# Side-chain recognition between a minibinder and a bacterial phosphatase

The target is a bacterial protein-tyrosine-phosphatase.

Target sequence: MIKILFVCHGNICRSPMAEFMMKKMVADSGISDRFEIASAAVSAEELGNPVYPPARRLLQSAGIDCSGKYARQMSKKDYAYFDYLICMDNSNMRNMQRICGGDPESKMYRLLDFTDSPGEVADPWYSGNFDATWHDLERGITALIDQLM

Starting binder sequence: LSLVHRRMKARLEAGGLTPDDKARMLARFQTAYEYKRAFLLRRLARAGGEERRAIQRDLREFDRQFRDIERLARA

Modelled complex:
């Protein structure tokens, strides 16, 4: 079992999209039993809020149900429990390291660093471009699964 | 495993890790290595020609990556 936590700022857009996209992708490939997948925020700003409606609509259009998901904040306990903490951008990385007191076991990665074109997944809350976020998440998750399987 | 291997290797070489940190890193790397190795061996059993040679190269690289991490974690 490989335990993966996706992390973004608020846990209402990027990280829940990644969580549910990866859950579908591993299920479609018949390897769900190899992964435990969750998501959390570095911030408390959106605690308890459901997946943001544009993100939820994209997931629904792909046949993915994210009902029951609510934003939560990560803690040091998540560092101990999960094997990989996968964030979206440099701000997430700095905040994860601050919350966890560093990364002594080399568990923290930016999602797109697994791809041939490293970088950041832009925050669609500000850009408004959820399709671009979907594309970046899809290619990043594909590369992540390929590296771990 | 290349990104994970490079990052773990660099972290282990930098020093300052407790024995428990090293043991957990090795166990995590070993889990992924064993999954990937088993997958490739199943593919190898059905492969021929160029695909077979590519899989054999990948297996050698993954075995090398595991030996590197094992050596560094147990040093």
């Amino acid at each position: 079992m490989i335990k993966i936590l996706f992390v973004c700022h608020g846990n209402i857009c990027r990280s829940p999209m990644a969580e549910f996209m990866m859950k579908k992708m591993v299920a479609d490939s018949g390897i769900s039993d190899r992964f435990e997948i969750a998501s959390a925020a570095v911030s408390a700003e959106e605690l308890g809020n459901p997946v943001y409606p544009p993100a939820r609509r994209l997931l629904q259009s792909a046949g993915i149900d994210c009902s029951g998901k609510y934003a939560r904040q990560m803690s040091k306990k998540d560092y101990a429990y999960f094997d990989y903490l996968i964030c979206m951008d440099n701000s997430n990385m700095r905040n994860m390291q601050r919350i966890c007191g560093g990364d002594p076991e080399s568990k923290m990665y930016r999602l797109l660093d697994f791809t041939d074109s490293p970088g950041e997944v832009a925050d669609p809350w500000y850009s408004g471009n959820f399709d671009a976020t979907w594309h970046d998440l899809e290619r990043g998750i594909t590369a992540l699964i390929d590296q771990l399987m | 495993l290349s990104l994970v291997h490079r990052r773990m290797k660099a972290r282990l070489e930098a020093g300052g890790l407790t024995p428990d940190d090293k043991a957990r890193m090795l166990a995590r790397f070993q889990t992924a290595y064993e999954y990937k190795r088993a997958f490739l061996l199943r593919r190898l059993a059905r492969a021929g020609g160029e695909e077979r040679r590519a899989i054999q190269r990948d297996l050698r690289e993954f075995d090398r990556q595991f030996r590197d991490i094992e050596r560094l974690a147990r040093a």

All structures and effects on binding described here are a prediction model's presumably reasonable guesses, and none has been measured.

## The contact face of binder helix 2

The first candidate, T31W, enlarges a binder threonine that grazes target I2. Predicted binding is reduced, and the starting design remains the parent sequence. No reliable placement emerges for the binder, perhaps because the indole is too bulky for this spot.

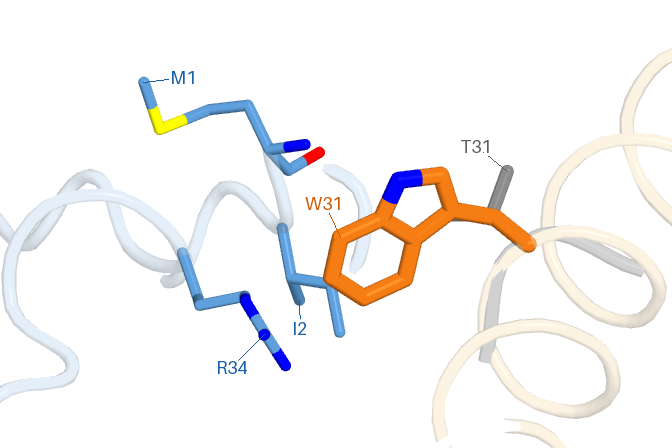
T31W overlaid on the parent pose near target M1, I2 and R34, with the old side chain gray, the new one orange and target residues blue. Dashes in these pictures mark polar contacts in a single prediction; the text counts only contacts that most of the models share.

R28I replaces an arginine that lies against target D83, Y84 and K107 and hydrogen-bonds to the backbone of E105 and S106. Predicted binding is about unchanged, and the edit is not kept. The binder adopts another pose, with I28 against target G128, so the tie does not show that isoleucine can do arginine's job.

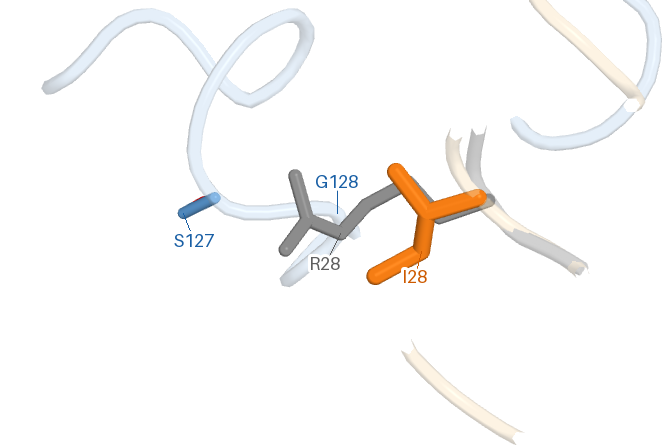
R28I near target S127 and G128, with the parent binder overlaid on the new pose.

R24S shortens a side chain that rests on target E105 and forms a salt bridge with it. The result is a predicted loss. The binder's position becomes uncertain, plausibly because serine has neither the charge nor the reach to hold the glutamate.

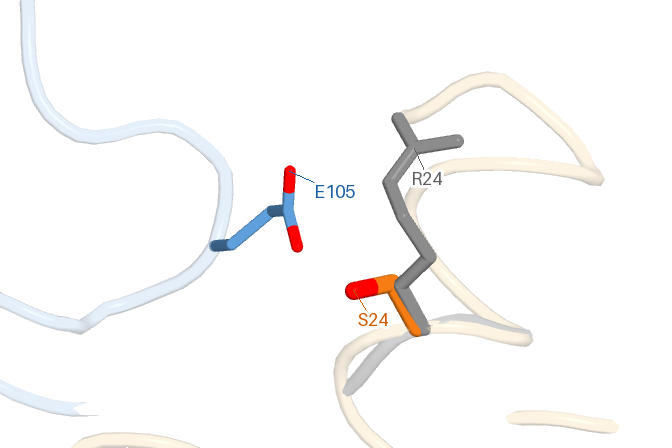
R24S overlaid on the parent pose beside target E105.

F39Y adds a hydroxyl to a ring that only brushes target M149. This candidate is expected to be a much stronger binder and becomes the parent sequence. Y39 settles against the methionine. Closer contact between ring and thioether side chain may help, though it hardly explains the size of the gain.

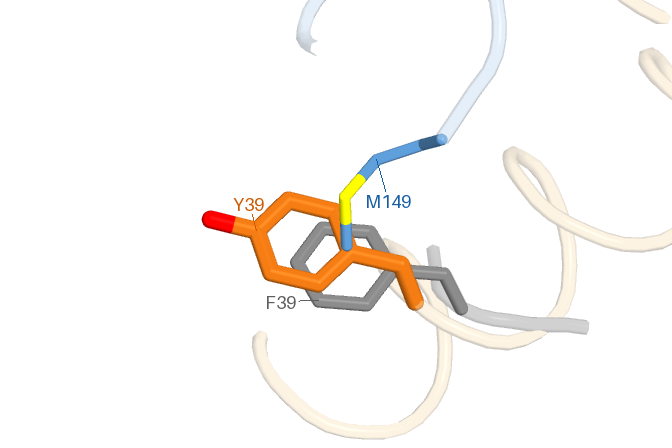
F39Y beside target M149.

## Binder helix 1 and its neighbours

R7L+R11E removes two arginines. Binder R7 lies on target Y109 and hydrogen-bonds to the M108 backbone, while binder R11 touches target P104 and S106 and bonds to the P104 backbone. Predicted binding is sharply reduced. No convincing pose remains; neither new side chain can donate those hydrogen bonds, but their effects cannot be separated.

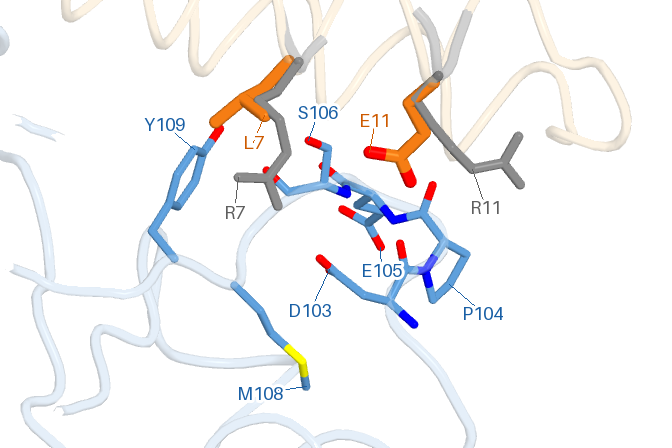
R7L+R11E overlaid on the parent pose near target P104, S106, M108 and Y109.

V4Y+R28S alters a valine seated on target Y84 and Y109, its backbone bonded to Q147, and the arginine spanning target D83, Y84 and the E105–K107 loop. A large predicted loss follows. The binder relocates, with Y4 on target Y126 and S28 skimming target Y52. Crowding at position 4, lost bonds at 28, or both could be responsible.

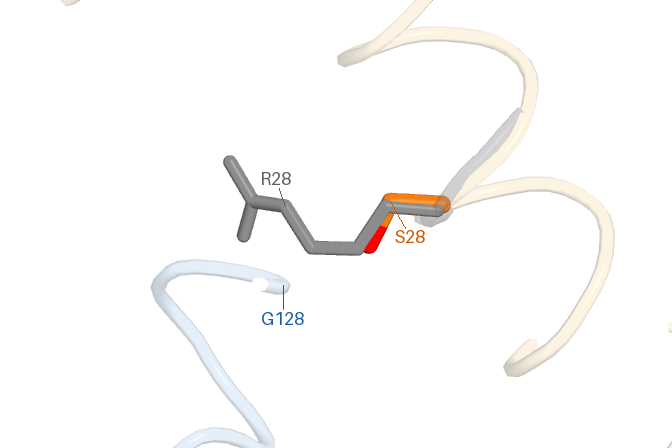
R28S near target G128, with the parent binder overlaid on the new pose.

R11I changes only the arginine that meets target P104 and S106. The candidate is expected to be a much weaker binder. I11 still touches S106 but lacks the P104 bond, and binder V4 and L17 lose their links to target Q147 and P104, respectively. Binder R7 gains a salt bridge to target D103 and a hydrogen bond to S106, apparently too little to compensate.

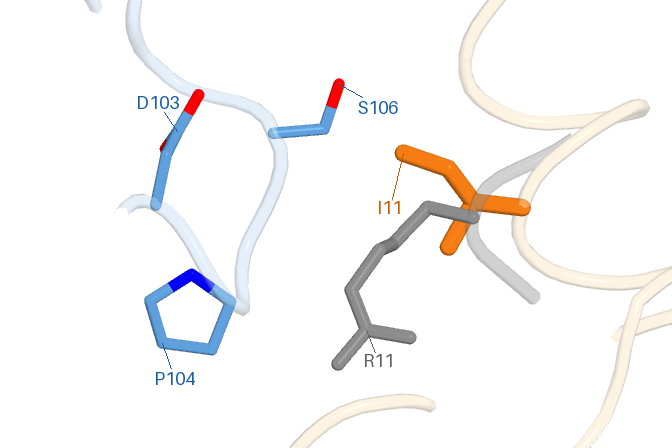
R11I beside target D103, P104 and S106.

V4F puts an aromatic ring in place of the valine on target Y84 and Y109. Predicted binding is greatly reduced. The binder moves, bringing F4 against target W125 and Y126. Both aromatic replacements at this position accompany a changed pose, suggesting that the original site has room only for a small side chain.

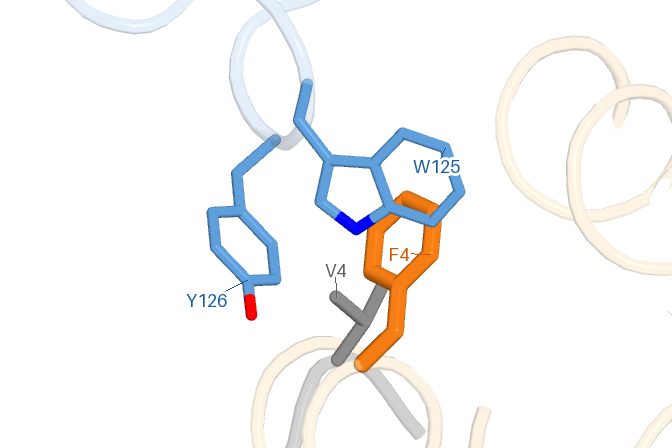
V4F near target W125 and Y126, with the parent binder overlaid on the new pose.

L1F+T31M enlarges the binder's first residue, in faint contact with target Q147, and the threonine that now rests on target I2. The predicted loss is large, and the binder cannot be placed reliably. As with T31W, bulk at position 31 may be unwelcome, although L1F could also contribute.

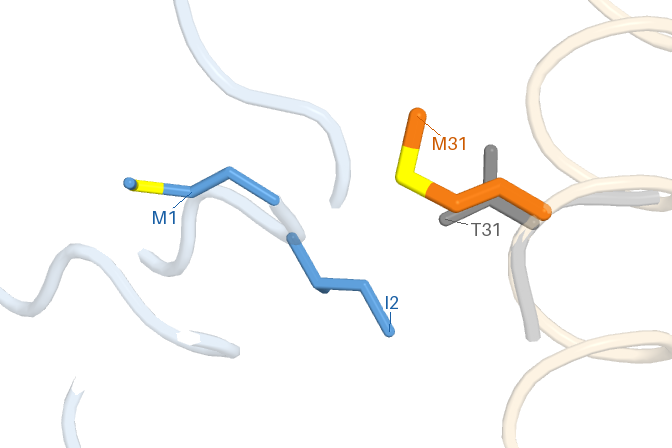
T31M overlaid on the parent pose near target M1 and I2.

## Target E105 and the target's chain ends

D21Q neutralizes a helix 2 aspartate that sits close to the similarly charged target E105. Predicted binding is greatly improved, and the edit joins F39Y in the parent sequence. Q21 lies against the glutamate, while binder R7 gains a salt bridge to target D103 and binder L17 leaves target P104. Relief of repulsion is the likely reason, since glutamine stays polar without opposing the carboxylate.

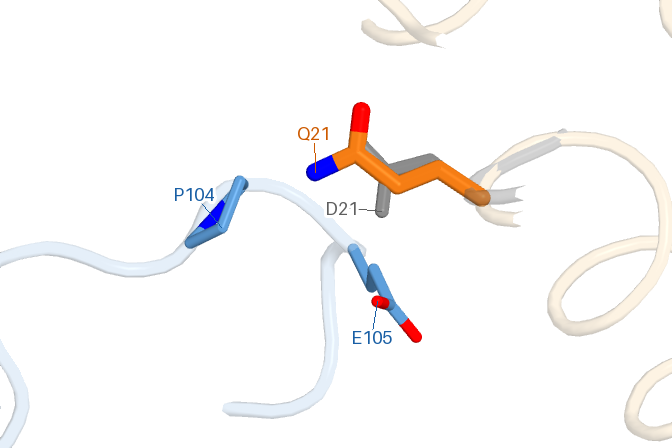
D21Q beside target P104 and E105.

Y35R replaces a helix 2 tyrosine that hydrogen-bonds to the backbone of target M1 and contacts I2, R34 and M149. A weaker binder is expected. R35 still touches target I2 and R34 but neither chain end, which the rigid phenol probably bridges better. Elsewhere, binder R7 trades its bonds to target D103 and M108 for a salt bridge with D113, and binder A32 loses target L148.

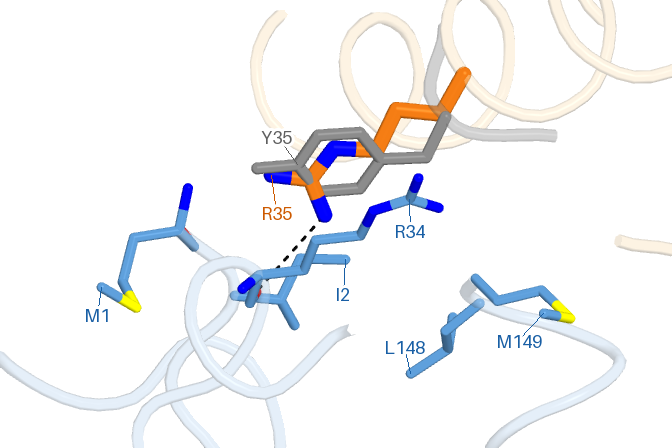
Y35R among target M1, I2, R34, L148 and M149.

Y39R+F62I changes the tyrosine on target M149 and a helix 3 phenylalanine with no lasting target contact. This brings a predicted gain, and both edits enter the parent sequence. R39 forms a salt bridge with target D146 and hydrogen-bonds to the M149 backbone, while binder S2 and V4 add contacts with target Q147. I62 stays off the interface, so the charge pair is the likelier cause, though neither edit is tested alone.

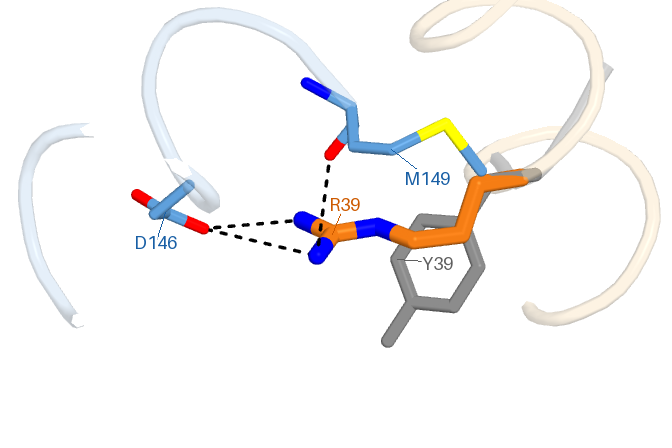
Y39R beside target D146 and M149.

## The target's P104 loop and C-terminal helix

R11A+K36Y removes the arginine on target P104 and S106, along with a helix 2 lysine that bonds to the backbone of target D146 and touches M149. Predicted binding is reduced. A11 scarcely reaches its partners, and Y36 keeps only the methionine contact. Either lost hydrogen bond could matter, even though binder R39 now bonds to the target D146 backbone.

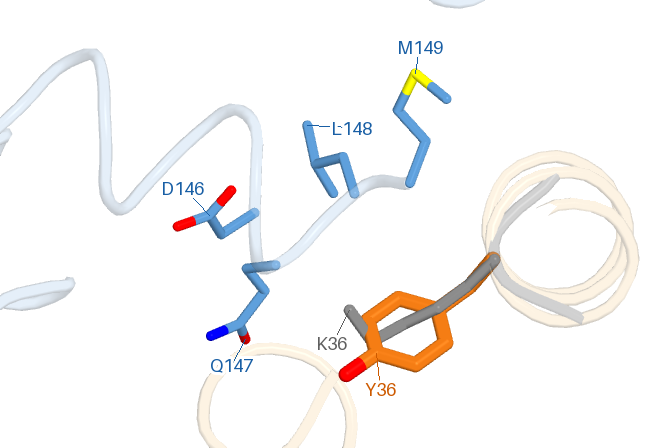
K36Y beside target D146, Q147, L148 and M149.

R7L+Q21K edits the arginine on target M108 and Y109 and the glutamine on target E105. The outcome is a large predicted loss, with no dependable pose. Lysine ought to suit a nearby glutamate, so suspicion falls on R7L, shared with an earlier large loss but never isolated.

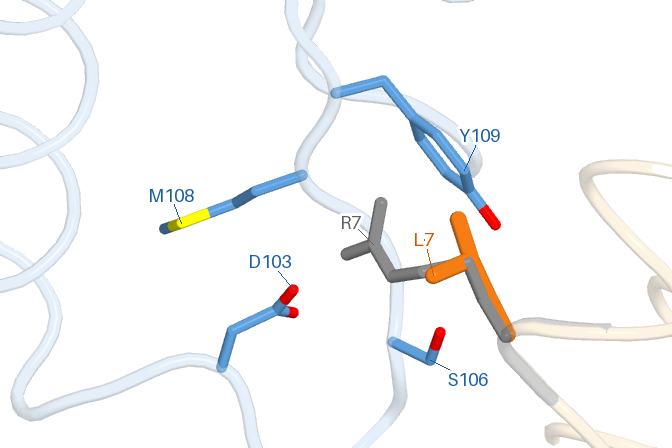
R7L overlaid on the parent pose near target D103, S106, M108 and Y109.

S2L replaces a helix 1 serine whose backbone hydrogen-bonds to target Q147. Predicted binding is essentially unchanged, and the parent sequence stands. L2 keeps the bond, presumably because it needs no particular side chain, although binder T31 slips off target I2.

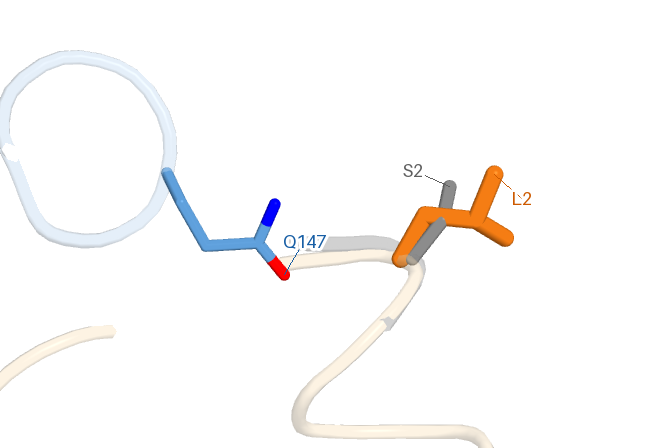
S2L beside target Q147.

R11I+R28N replaces two arginines that bond to the target's loop backbone, the first at P104 and the second at E105 and S106. This candidate is expected to be a far weaker binder. I11 touches only target S106, and N28 only target D83. The missing hydrogen bonds are a likely cause, but R11I already gave a large predicted loss alone, so the cost of R28N is unclear.

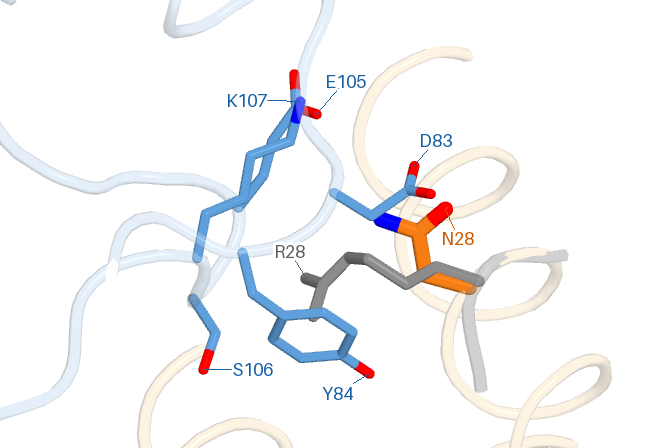
R28N near target D83, Y84, E105, S106 and K107.

## The interface as a whole

The best design carries D21Q+F39R+F62I relative to the start and is expected to be a much stronger binder.

Final binder sequence: LSLVHRRMKARLEAGGLTPDQKARMLARFQTAYEYKRARLLRRLARAGGEERRAIQRDLREIDRQFRDIERLARA

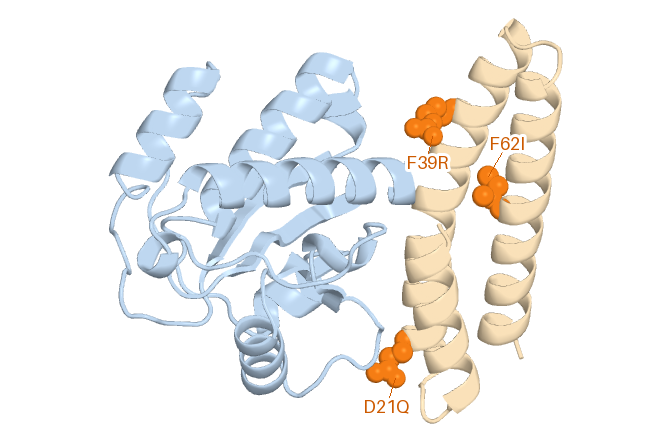
The whole final complex, with the target pale blue, the binder pale orange and side chains that differ from the start as orange spheres.

The predictions favor long hydrogen-bond donors facing the target's backbone from P104 to M108, supplied by binder arginines 7, 11 and 28. The evidence is clearest for R11; R7 changes only in paired edits, and replacing R28 alone gives a tie in another pose. Beside target E105, they favor arginine at binder position 24 and neutral glutamine over aspartate at 21.

At the target's chain ends, the preferred binder residues are tyrosine at 35 and probably lysine at 36 and arginine at 39, the latter paired with target D146. Binder L3 and V4 provide aliphatic contact around target Y109, while binder position 2 accepts serine or leucine. The predictions argue against aromatic rings at binder position 4, shortening the arginines at 11 and 24 and, less certainly, added bulk at 31.